# Redesigning an antibody against a DUF2283 protein

Our target was a bacterial DUF2283 domain-containing protein.

Target sequence: MNEITLTIHADEGHGWLYITNEQMVEYGLSKDDFSKFSYYDDEGVYAEEDVDASKVIDAVTNKGISIAFEEIAVEGLSPIRELKRTGS

Starting antibody Fv, with each chain numbered sequentially: VH: QVQLVQSGAEVRKPGASVTVSCKTSGYTFTYHDIVWVRQAPGQGLEWMGVIRKFFPITYFAQKFKGRVTLTRDTSTSTVFMELSSLRSDDTAIYYCARTEYVVIGDGFHYVILFWGQGTLVTVSS VL: DIVMTQSPLSLPVTPGEAASISCRSSQSIRTNNGVNHLDWYLQKPGQSPQLLIYLASNRFTGVPHRFSGSGSGTEFTLKISRVEAEDVGVYYCMQGLGRHTFGQGTKVEIK

Co-folded model of the target and the binder:
């Protein structure tokens, strides 16, 4: 059975699903698939929970792979909000 | 159509706990946060906390930390708010409400659009 | 928590008169991308609150053009150009960053 673990990052007002650059290649995604509401760093994309996270989930599950979710939550506002945006 | 229907009025003595339920319909339950807001008689609105959509992570206003618990039952699309160690100044109408995102340019923001009917909780000896 | 302070708390108006309500936050609610996370709500007597203005200046769907919002950072204003009888109620600002907070409310009533 094929399963991967993806991390959901949350703060008090928003959330993002993280996918690495390697995973994006494996599942046929690129930064261009994400809206201007997601963020990226050198290692991957923080896919915005309302607009972009479903693109990650669909890409993975369309290959017959299930997803286990882990969570990292912070109080206040996440430093993710200071990263560069996708889609621009 | 989106509806939030709350449980009926409650009367409690000081020191007790109360649970208010909020049954939702007309949307996919796990796609939206639920916030709780209260309003004491003759007073303003007071944001209490939120239960997040994806995981049921909860955040609370500082005033309510330690006394309020938010839980949910996804099989019945229902959120529960429990307030413990009740005091007379907890007498209020308690609302559940659903957030919605809005977008203008680069602005991604959540507003509160859909409100339950409110539940009066009276705390008296 | 961010404290939101409204002024005035009571605002009696004559129908057709302009009204202005201010809201001040204890710290900036403008994020680095220039977005002001400030909303205005109206609670009419006996009703749940309804959204009027989001992101400081944007009228929500169906809100009459006599309502306008302005401001940035820590200082925000809601204006009603010509108050009508249906506008009576309590107006609240709310900051919408992480944990949310309401202002104390401004009761608008016909005198």
């Amino acid at each position: 059975m094929n399963e991967i673990t993806l991390t959901i990052h949350a703060d008090e007002g928003h959330g993002w699903l993280y996918i690495t650059n390697e995973q994006m290649v494996e599942y046929g995604l690129s930064k261009d698939d994400f809206s201007k509401f997601s963020y990226y760093d050198d290692e991957g994309v923080y896919a915005e929970e309302d607009v972009d996270a479903s693109k990650v989930i669909d890409a993975v599950t369309n290959k017959g792979i299930s997803i286990a979710f882990e969570e990292i939550a912070v109080e206040g506002l996440s430093p993710i909000r200071e990263l560069k945006r996708t889609g621009s | 159509q989106v509806q939030l229907v709350q449980s009926g009025a409650e009367v409690r003595k000081p020191g007790a706990s109360v649970t208010v339920s909020c049954k939702t319909s007309g949307y996919t339950f796990t796609y939206h946060d639920i916030v709780w807001v209260r309003q004491a008689p003759g007073q303003g609105l007071e944001w209490m906390g939120v239960i997040r959509k994806f995981f049921p992570i909860t955040y609370f206003a500082q005033k309510f930390k330690g006394r309020v618990t938010l839980t949910r039952d996804t099989s019945t699309s229902t959120v529960f708010m429990e307030l413990s160690s009740l005091r007379s100044d907890d007498t209020a109408i308690y609302y559940c409400a659903r957030t919605e995102y809005v977008v203008i340019g680069d602005g991604f923001h959540y507003v509160i659009l859909f409100w339950g009917q409110g539940t009066l909780v009276t705390v008296s000896s | 928590d961010i404290v939101m302070t409204q002024s005035p708390l009571s605002l009696p108006v004559t129908p057709g008169e302009a009204a202005s309500i201010s809201c001040r936050s204890s710290q900036s609610i403008r994020t680095n991308n220039g977005v002001n996370h400030l909303d205005w709500y109206l609670q009419k007597p006996g009703q749940s609150p309804q959204l009027l203005i989001y992101l400081a200046s944007n009228r929500f769907t169906g809100v009459p053009h006599r309502f306008s919002g302005s401001g940035s950072g820590t200082e925000f204003t809601l204006k009603i150009s010509r108050v009508e009888a249906e506008d009576v109620g309590v107006y609240y600002c709310m900051q919408g960053l992480g944990r949310h907070t309401f202002g104390q409310g401004t009761k608008v009533e016909i005198k």

Every structure and outcome here was computed, and none was measured.

## Light Leu97Tyr

Applied to the starting design, our first incumbent, light Leu97Tyr was predicted to disfavor binding. Both side chains rested against the target's Leu77, so the larger ring found no new partner. Meanwhile, heavy CDR-H2 lost contacts, including the hydrogen bond from Tyr59 to the backbone of target Val74.

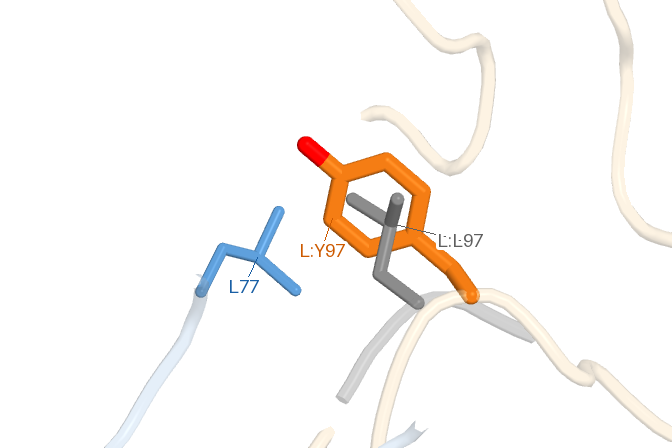
Light Leu97Tyr beside target Leu77, with the old side chain gray, the new one orange and the target blue. Here and below, any dashes link polar atoms that lie close in one sampled model; the text counts only contacts that most of the models share.

## Heavy Phe108Val

Per the model, heavy Phe108Val probably impaired recognition severely. In CDR-H3, the phenylalanine had lain against target His14, Phe37, Glu48 and Asp50. Valine reached only His14 and Phe37, and heavy Lys53 lost its salt bridge to target Glu49. Shortening this side chain apparently unsettled its surroundings too.

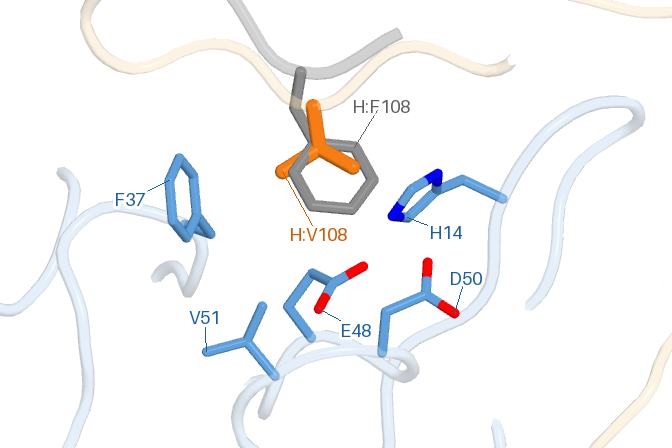
Heavy Phe108Val with target His14, Phe37, Glu48, Asp50 and Val51.

## Heavy Asp106Phe

The heavy Asp106Phe candidate, modelled with the target, was seemingly a weaker binder. Aspartate had only grazed target Lys36, Phe37 and Arg85. The ring leaned on Lys36 and Arg85, but neighboring heavy Gly105 lost its backbone hydrogen bond to Lys36. An acid may simply suit these basic neighbors better.

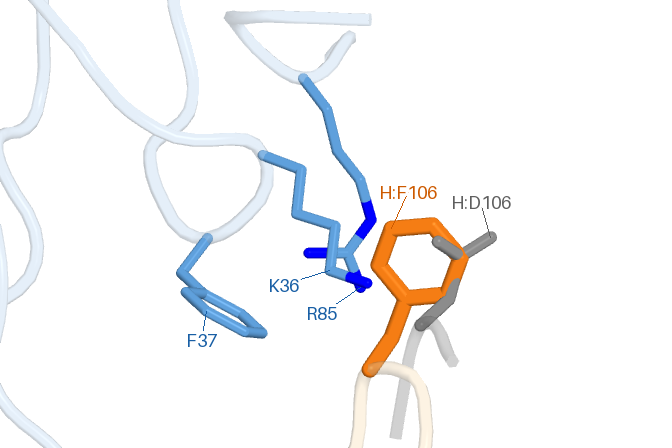
Heavy Asp106Phe with target Lys36, Phe37 and Arg85.

## Heavy Tyr31Leu

Applied to the incumbent, heavy Tyr31Leu was predicted to be binding-neutral. Either residue at this CDR-H1 position only brushed target Asp50, so there was presumably little to lose. We kept the tyrosine.

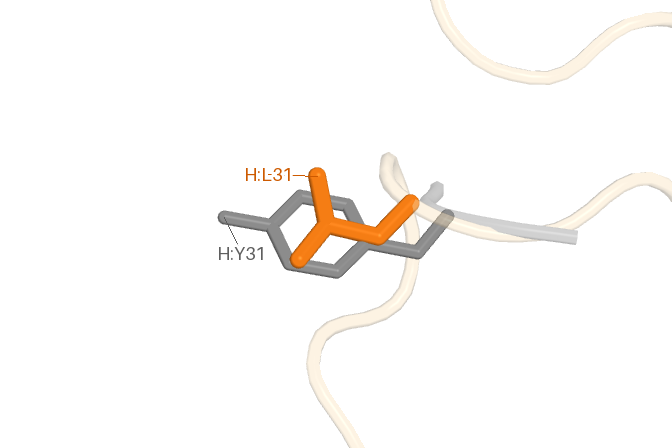
Heavy Tyr31Leu, with no target residue near enough to draw.

## Heavy Tyr59Val

Per the model, heavy Tyr59Val probably impaired recognition. This CDR-H2 tyrosine had hydrogen-bonded to the backbone of target Asp11 and Val74 while lying against Asp11 and Glu12. Valine, short and without a hydroxyl, kept only the Glu12 contact. The position seemed to need both reach and a polar tip.

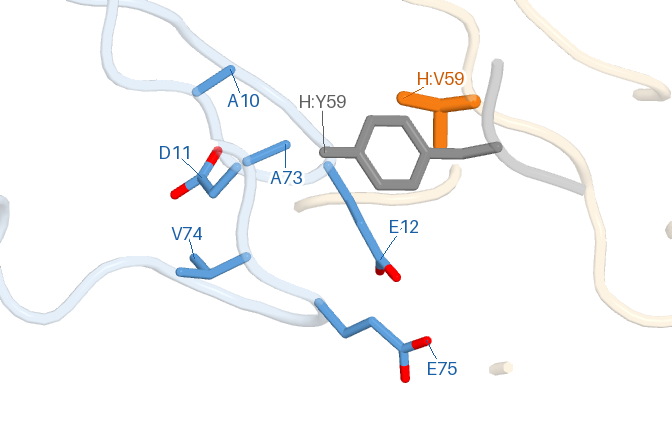
Heavy Tyr59Val with target Asp11, Glu12, Val74 and their neighbors.

## Heavy Phe55Gly

The heavy Phe55Gly candidate was seemingly a stronger binder in the model, and it became the incumbent. The CDR-H2 ring had covered target Ile8, Phe69 and Glu71, whereas glycine scarcely reached Ile8 and Glu71. Contacts do not explain this gain, though glycine may have let the loop sit more comfortably.

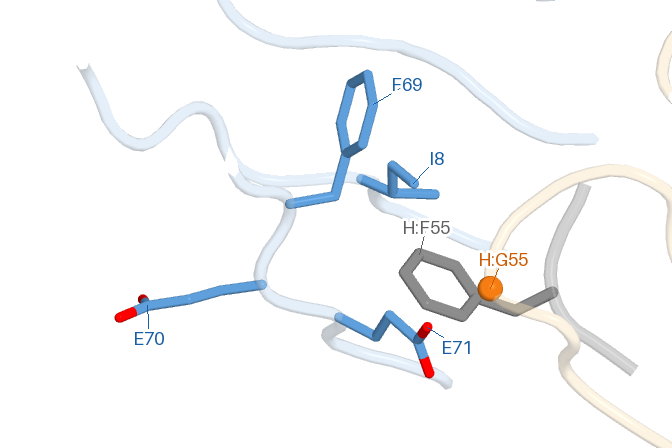
Heavy Phe55Gly with target Ile8, Phe69, Glu70 and Glu71.

## Heavy Gly105Thr

Applied to the new incumbent, heavy Gly105Thr was predicted to disfavor binding. Glycine's backbone had hydrogen-bonded to target Lys36, but threonine held no steady contact. The antibody shifted, and heavy Arg52 let go of target Asp11 and His14. Perhaps CDR-H3 needed a backbone shape here that glycine adopts most easily.

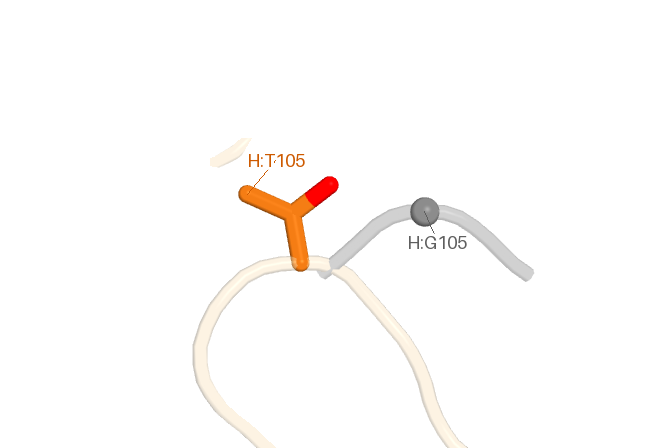
Heavy Gly105Thr, with the old binder laid onto the new pose and no target residue near enough to draw.

## Heavy Gly105Trp

Per the model, heavy Gly105Trp probably impaired recognition severely. The backbone bond to target Lys36 survived, but heavy Asp106 lost its salt bridge to that lysine, and heavy Tyr110 its hydrogen bond to target Glu49. Taken with threonine, this suggested that a side chain here disturbed the loop.

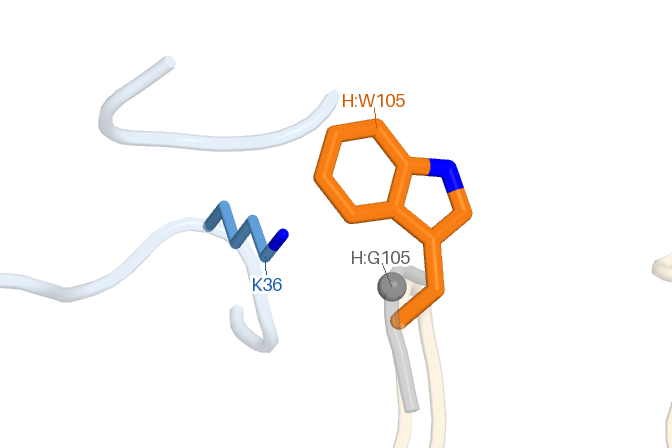
Heavy Gly105Trp beside target Lys36.

## Heavy Phe108Gly

The heavy Phe108Gly candidate was seemingly a weaker binder in the model. The ring's contacts with target His14, Phe37, Glu48, Asp50 and Val51 dwindled to a faint touch on Phe37. Heavy Tyr101 picked up His14, but heavy Arg52 lost it, along with Asp11. Notice that glycine cost less than valine had, albeit on a different incumbent, so size alone was a poor guide.

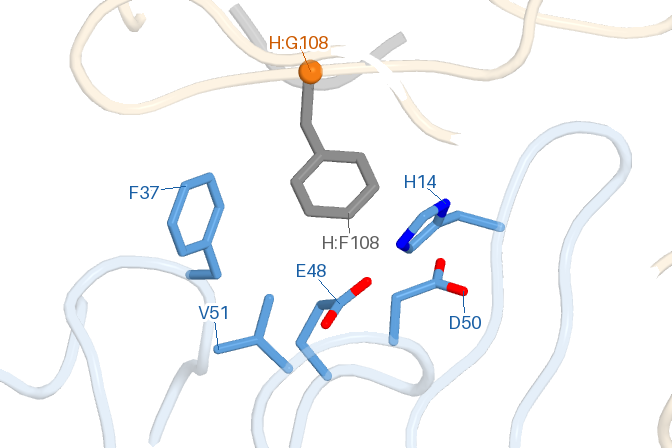
Heavy Phe108Gly with target His14, Phe37, Glu48, Asp50 and Val51.

## Heavy Pro56Thr + Phe108Ser

Applied to the incumbent, heavy Pro56Thr + Phe108Ser was predicted to be binding-neutral, and we kept neither change. Position 56 stayed at the fringe of target Glu71, while serine retained only target Phe37. Heavy Tyr101 now met target His14 and hydrogen-bonded to Glu48, and the backbone of light Leu97 bonded to target Arg81. These gains may have offset the missing ring, though we could not separate the two changes.

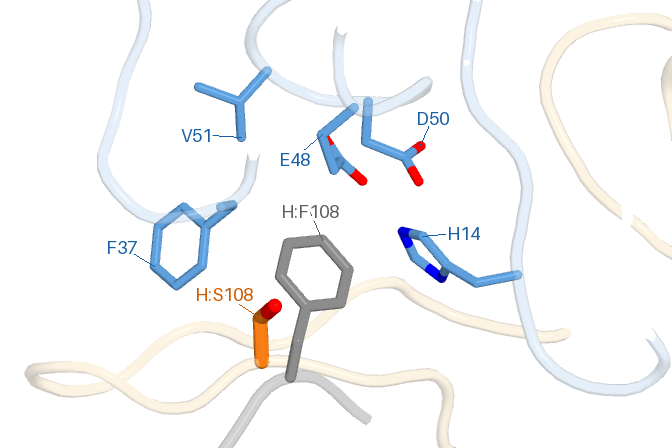
Heavy Phe108Ser with target His14, Phe37, Glu48, Asp50 and Val51.

## Heavy Gly55Ile + Tyr110Gln

Per the model, heavy Gly55Ile + Tyr110Gln probably impaired recognition severely. Isoleucine restored contact with target Ile8 and Phe69, while heavy Phe54 lost Ile8. In CDR-H3, Tyr110 had lain against target His14 and Asp50 and hydrogen-bonded to both and to Glu49. Glutamine kept only the bond to Asp50. Renewed bulk at 55, the lost ring at 110, or both could have been responsible.

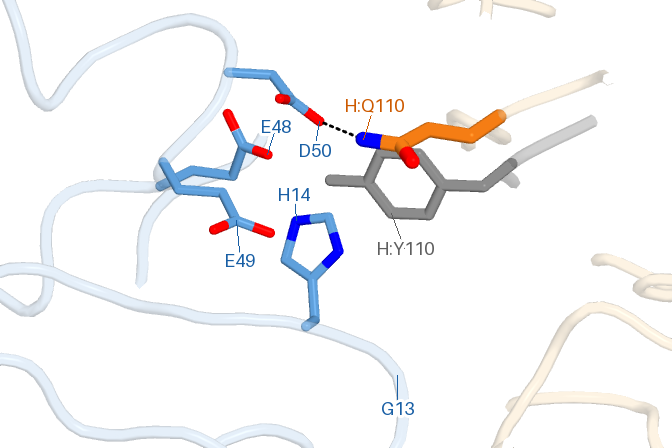
Heavy Tyr110Gln with target Gly13, His14, Glu48, Glu49 and Asp50.

## Heavy Arg52Asn + Val103Gln

The heavy Arg52Asn + Val103Gln candidate was seemingly a far weaker binder, and the model could not place it reliably. Arg52 had linked the target's Asp11 backbone, His14 and, through a salt bridge, Glu49. Val103 had rested on target Phe37. Losing either the long cation or the nonpolar contact could have hurt, but we had no trustworthy new contacts to inspect.

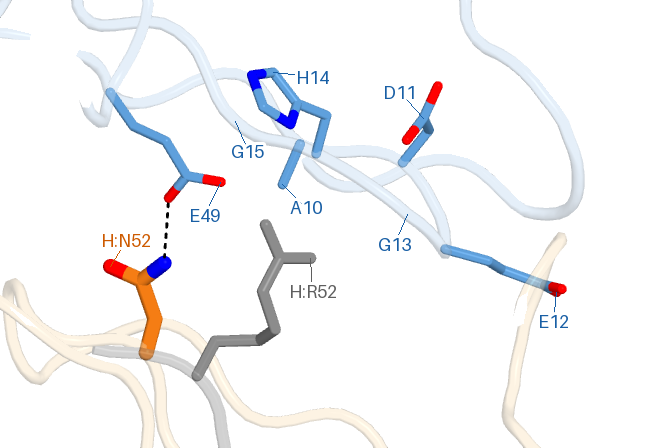
Heavy Arg52Asn with target Asp11, His14, Glu49 and their neighbors.

## Heavy Tyr101Phe + Tyr110His

Applied to the incumbent, heavy Tyr101Phe + Tyr110His was predicted to favor binding, and we carried both forward. Tyr101 had touched target Asp50 and Val51. Without the hydroxyl, the ring also reached His14, Phe37 and Glu48. His110 kept contact with target His14 and a hydrogen bond to Asp50, trading the bonds to His14 and Glu49 for one to the Gly13 backbone.

The smaller rings may have fitted better together, though neither was tested alone. The gain came despite lost salt bridges from heavy Lys65 to target Glu75 and from heavy Asp106 to target Lys36.

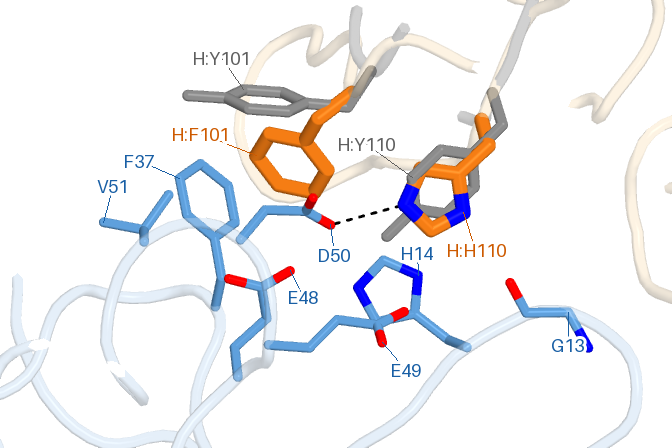
Heavy Tyr101Phe + Tyr110His with target Gly13, His14, Phe37, Glu48, Glu49, Asp50 and Val51.

## Heavy Phe108Val + light Gly98Leu

Per the model, heavy Phe108Val + light Gly98Leu probably impaired recognition. Yet both gained contacts: valine added target Glu48 and Asp50 to His14 and Phe37, and leucine settled against target Glu12 and Gly76, where glycine had hardly engaged. Elsewhere, heavy Arg52 again lost target Asp11 and His14. That may have mattered more, though we could not blame either change alone.

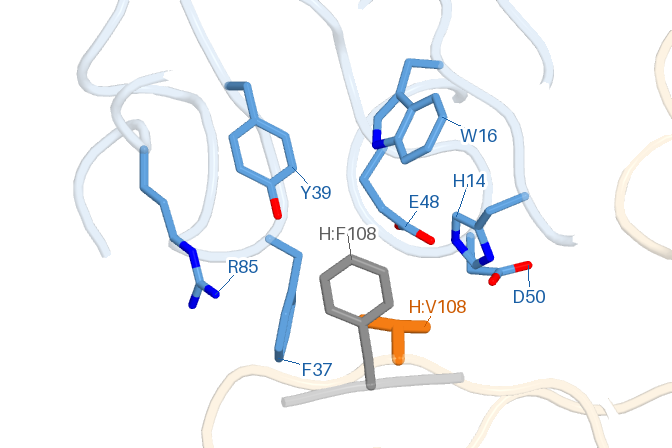
Heavy Phe108Val with target His14, Phe37, Glu48, Asp50 and their neighbors.

## Light Arg99Lys

The light Arg99Lys candidate was seemingly a stronger binder in the model, and we kept it. In CDR-L3, arginine had formed salt bridges with target Glu12 and Glu75. Lysine merely rested against Glu12, while heavy framework Lys65 regained its bridge to Glu75. That handover may have helped, but the contacts did not fully explain the gain.

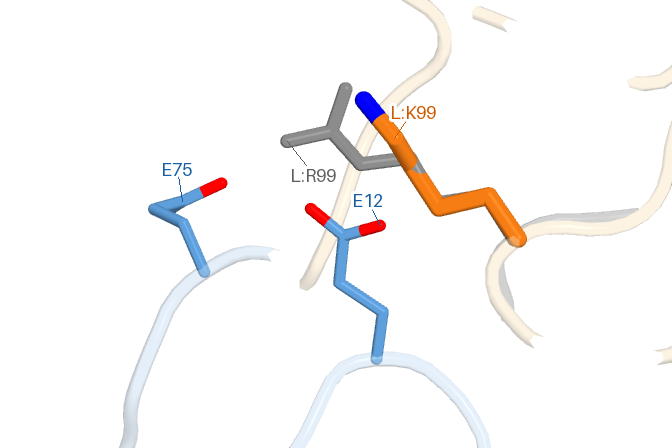
Light Arg99Lys with target Glu12 and Glu75.

## What this target wanted

The best design combined heavy Phe55Gly + Tyr101Phe + Tyr110His with light Arg99Lys. Its interface was modelled confidently, and it was predicted to bind far better than the start.

Final sequence: VH: QVQLVQSGAEVRKPGASVTVSCKTSGYTFTYHDIVWVRQAPGQGLEWMGVIRKFGPITYFAQKFKGRVTLTRDTSTSTVFMELSSLRSDDTAIYYCARTEFVVIGDGFHHVILFWGQGTLVTVSS VL: DIVMTQSPLSLPVTPGEAASISCRSSQSIRTNNGVNHLDWYLQKPGQSPQLLIYLASNRFTGVPHRFSGSGSGTEFTLKISRVEAEDVGVYYCMQGLGKHTFGQGTKVEIK

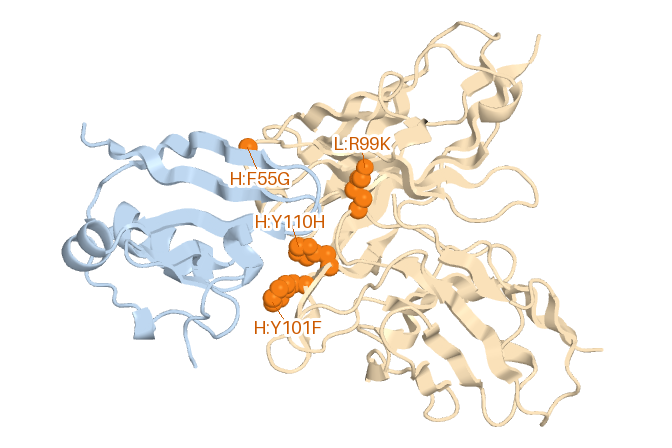
The final complex, with the target pale blue, the binder pale orange and the changed side chains as orange spheres.

So what did the predictions favor? Around the target's His14, Phe37 and Glu48 to Val51, they favored rings: nonpolar phenylalanines at heavy 101 and 108, and a hydrogen-bonding histidine at heavy 110. The ring at 108 was lost without apparent cost only as serine paired with Pro56Thr.

The best design met the target's acids with cations: heavy Arg52 at Glu49, heavy Lys53 at Asp50 and heavy Lys65 at Glu75. Beside target Glu12, lysine was preferred to arginine at light 99. The predictions also favored tyrosine at heavy 59 for bonding to the target's backbone, and glycine at heavy 55 and 105.

They argued against bulk at those glycines, valine at heavy 59 or 108, aromatic rings at heavy 106 or light 97, and replacing heavy Arg52 and Val103 together with neutral polar residues. Above all, they cautioned against judging a change by its own contacts, since local gains often came with losses elsewhere.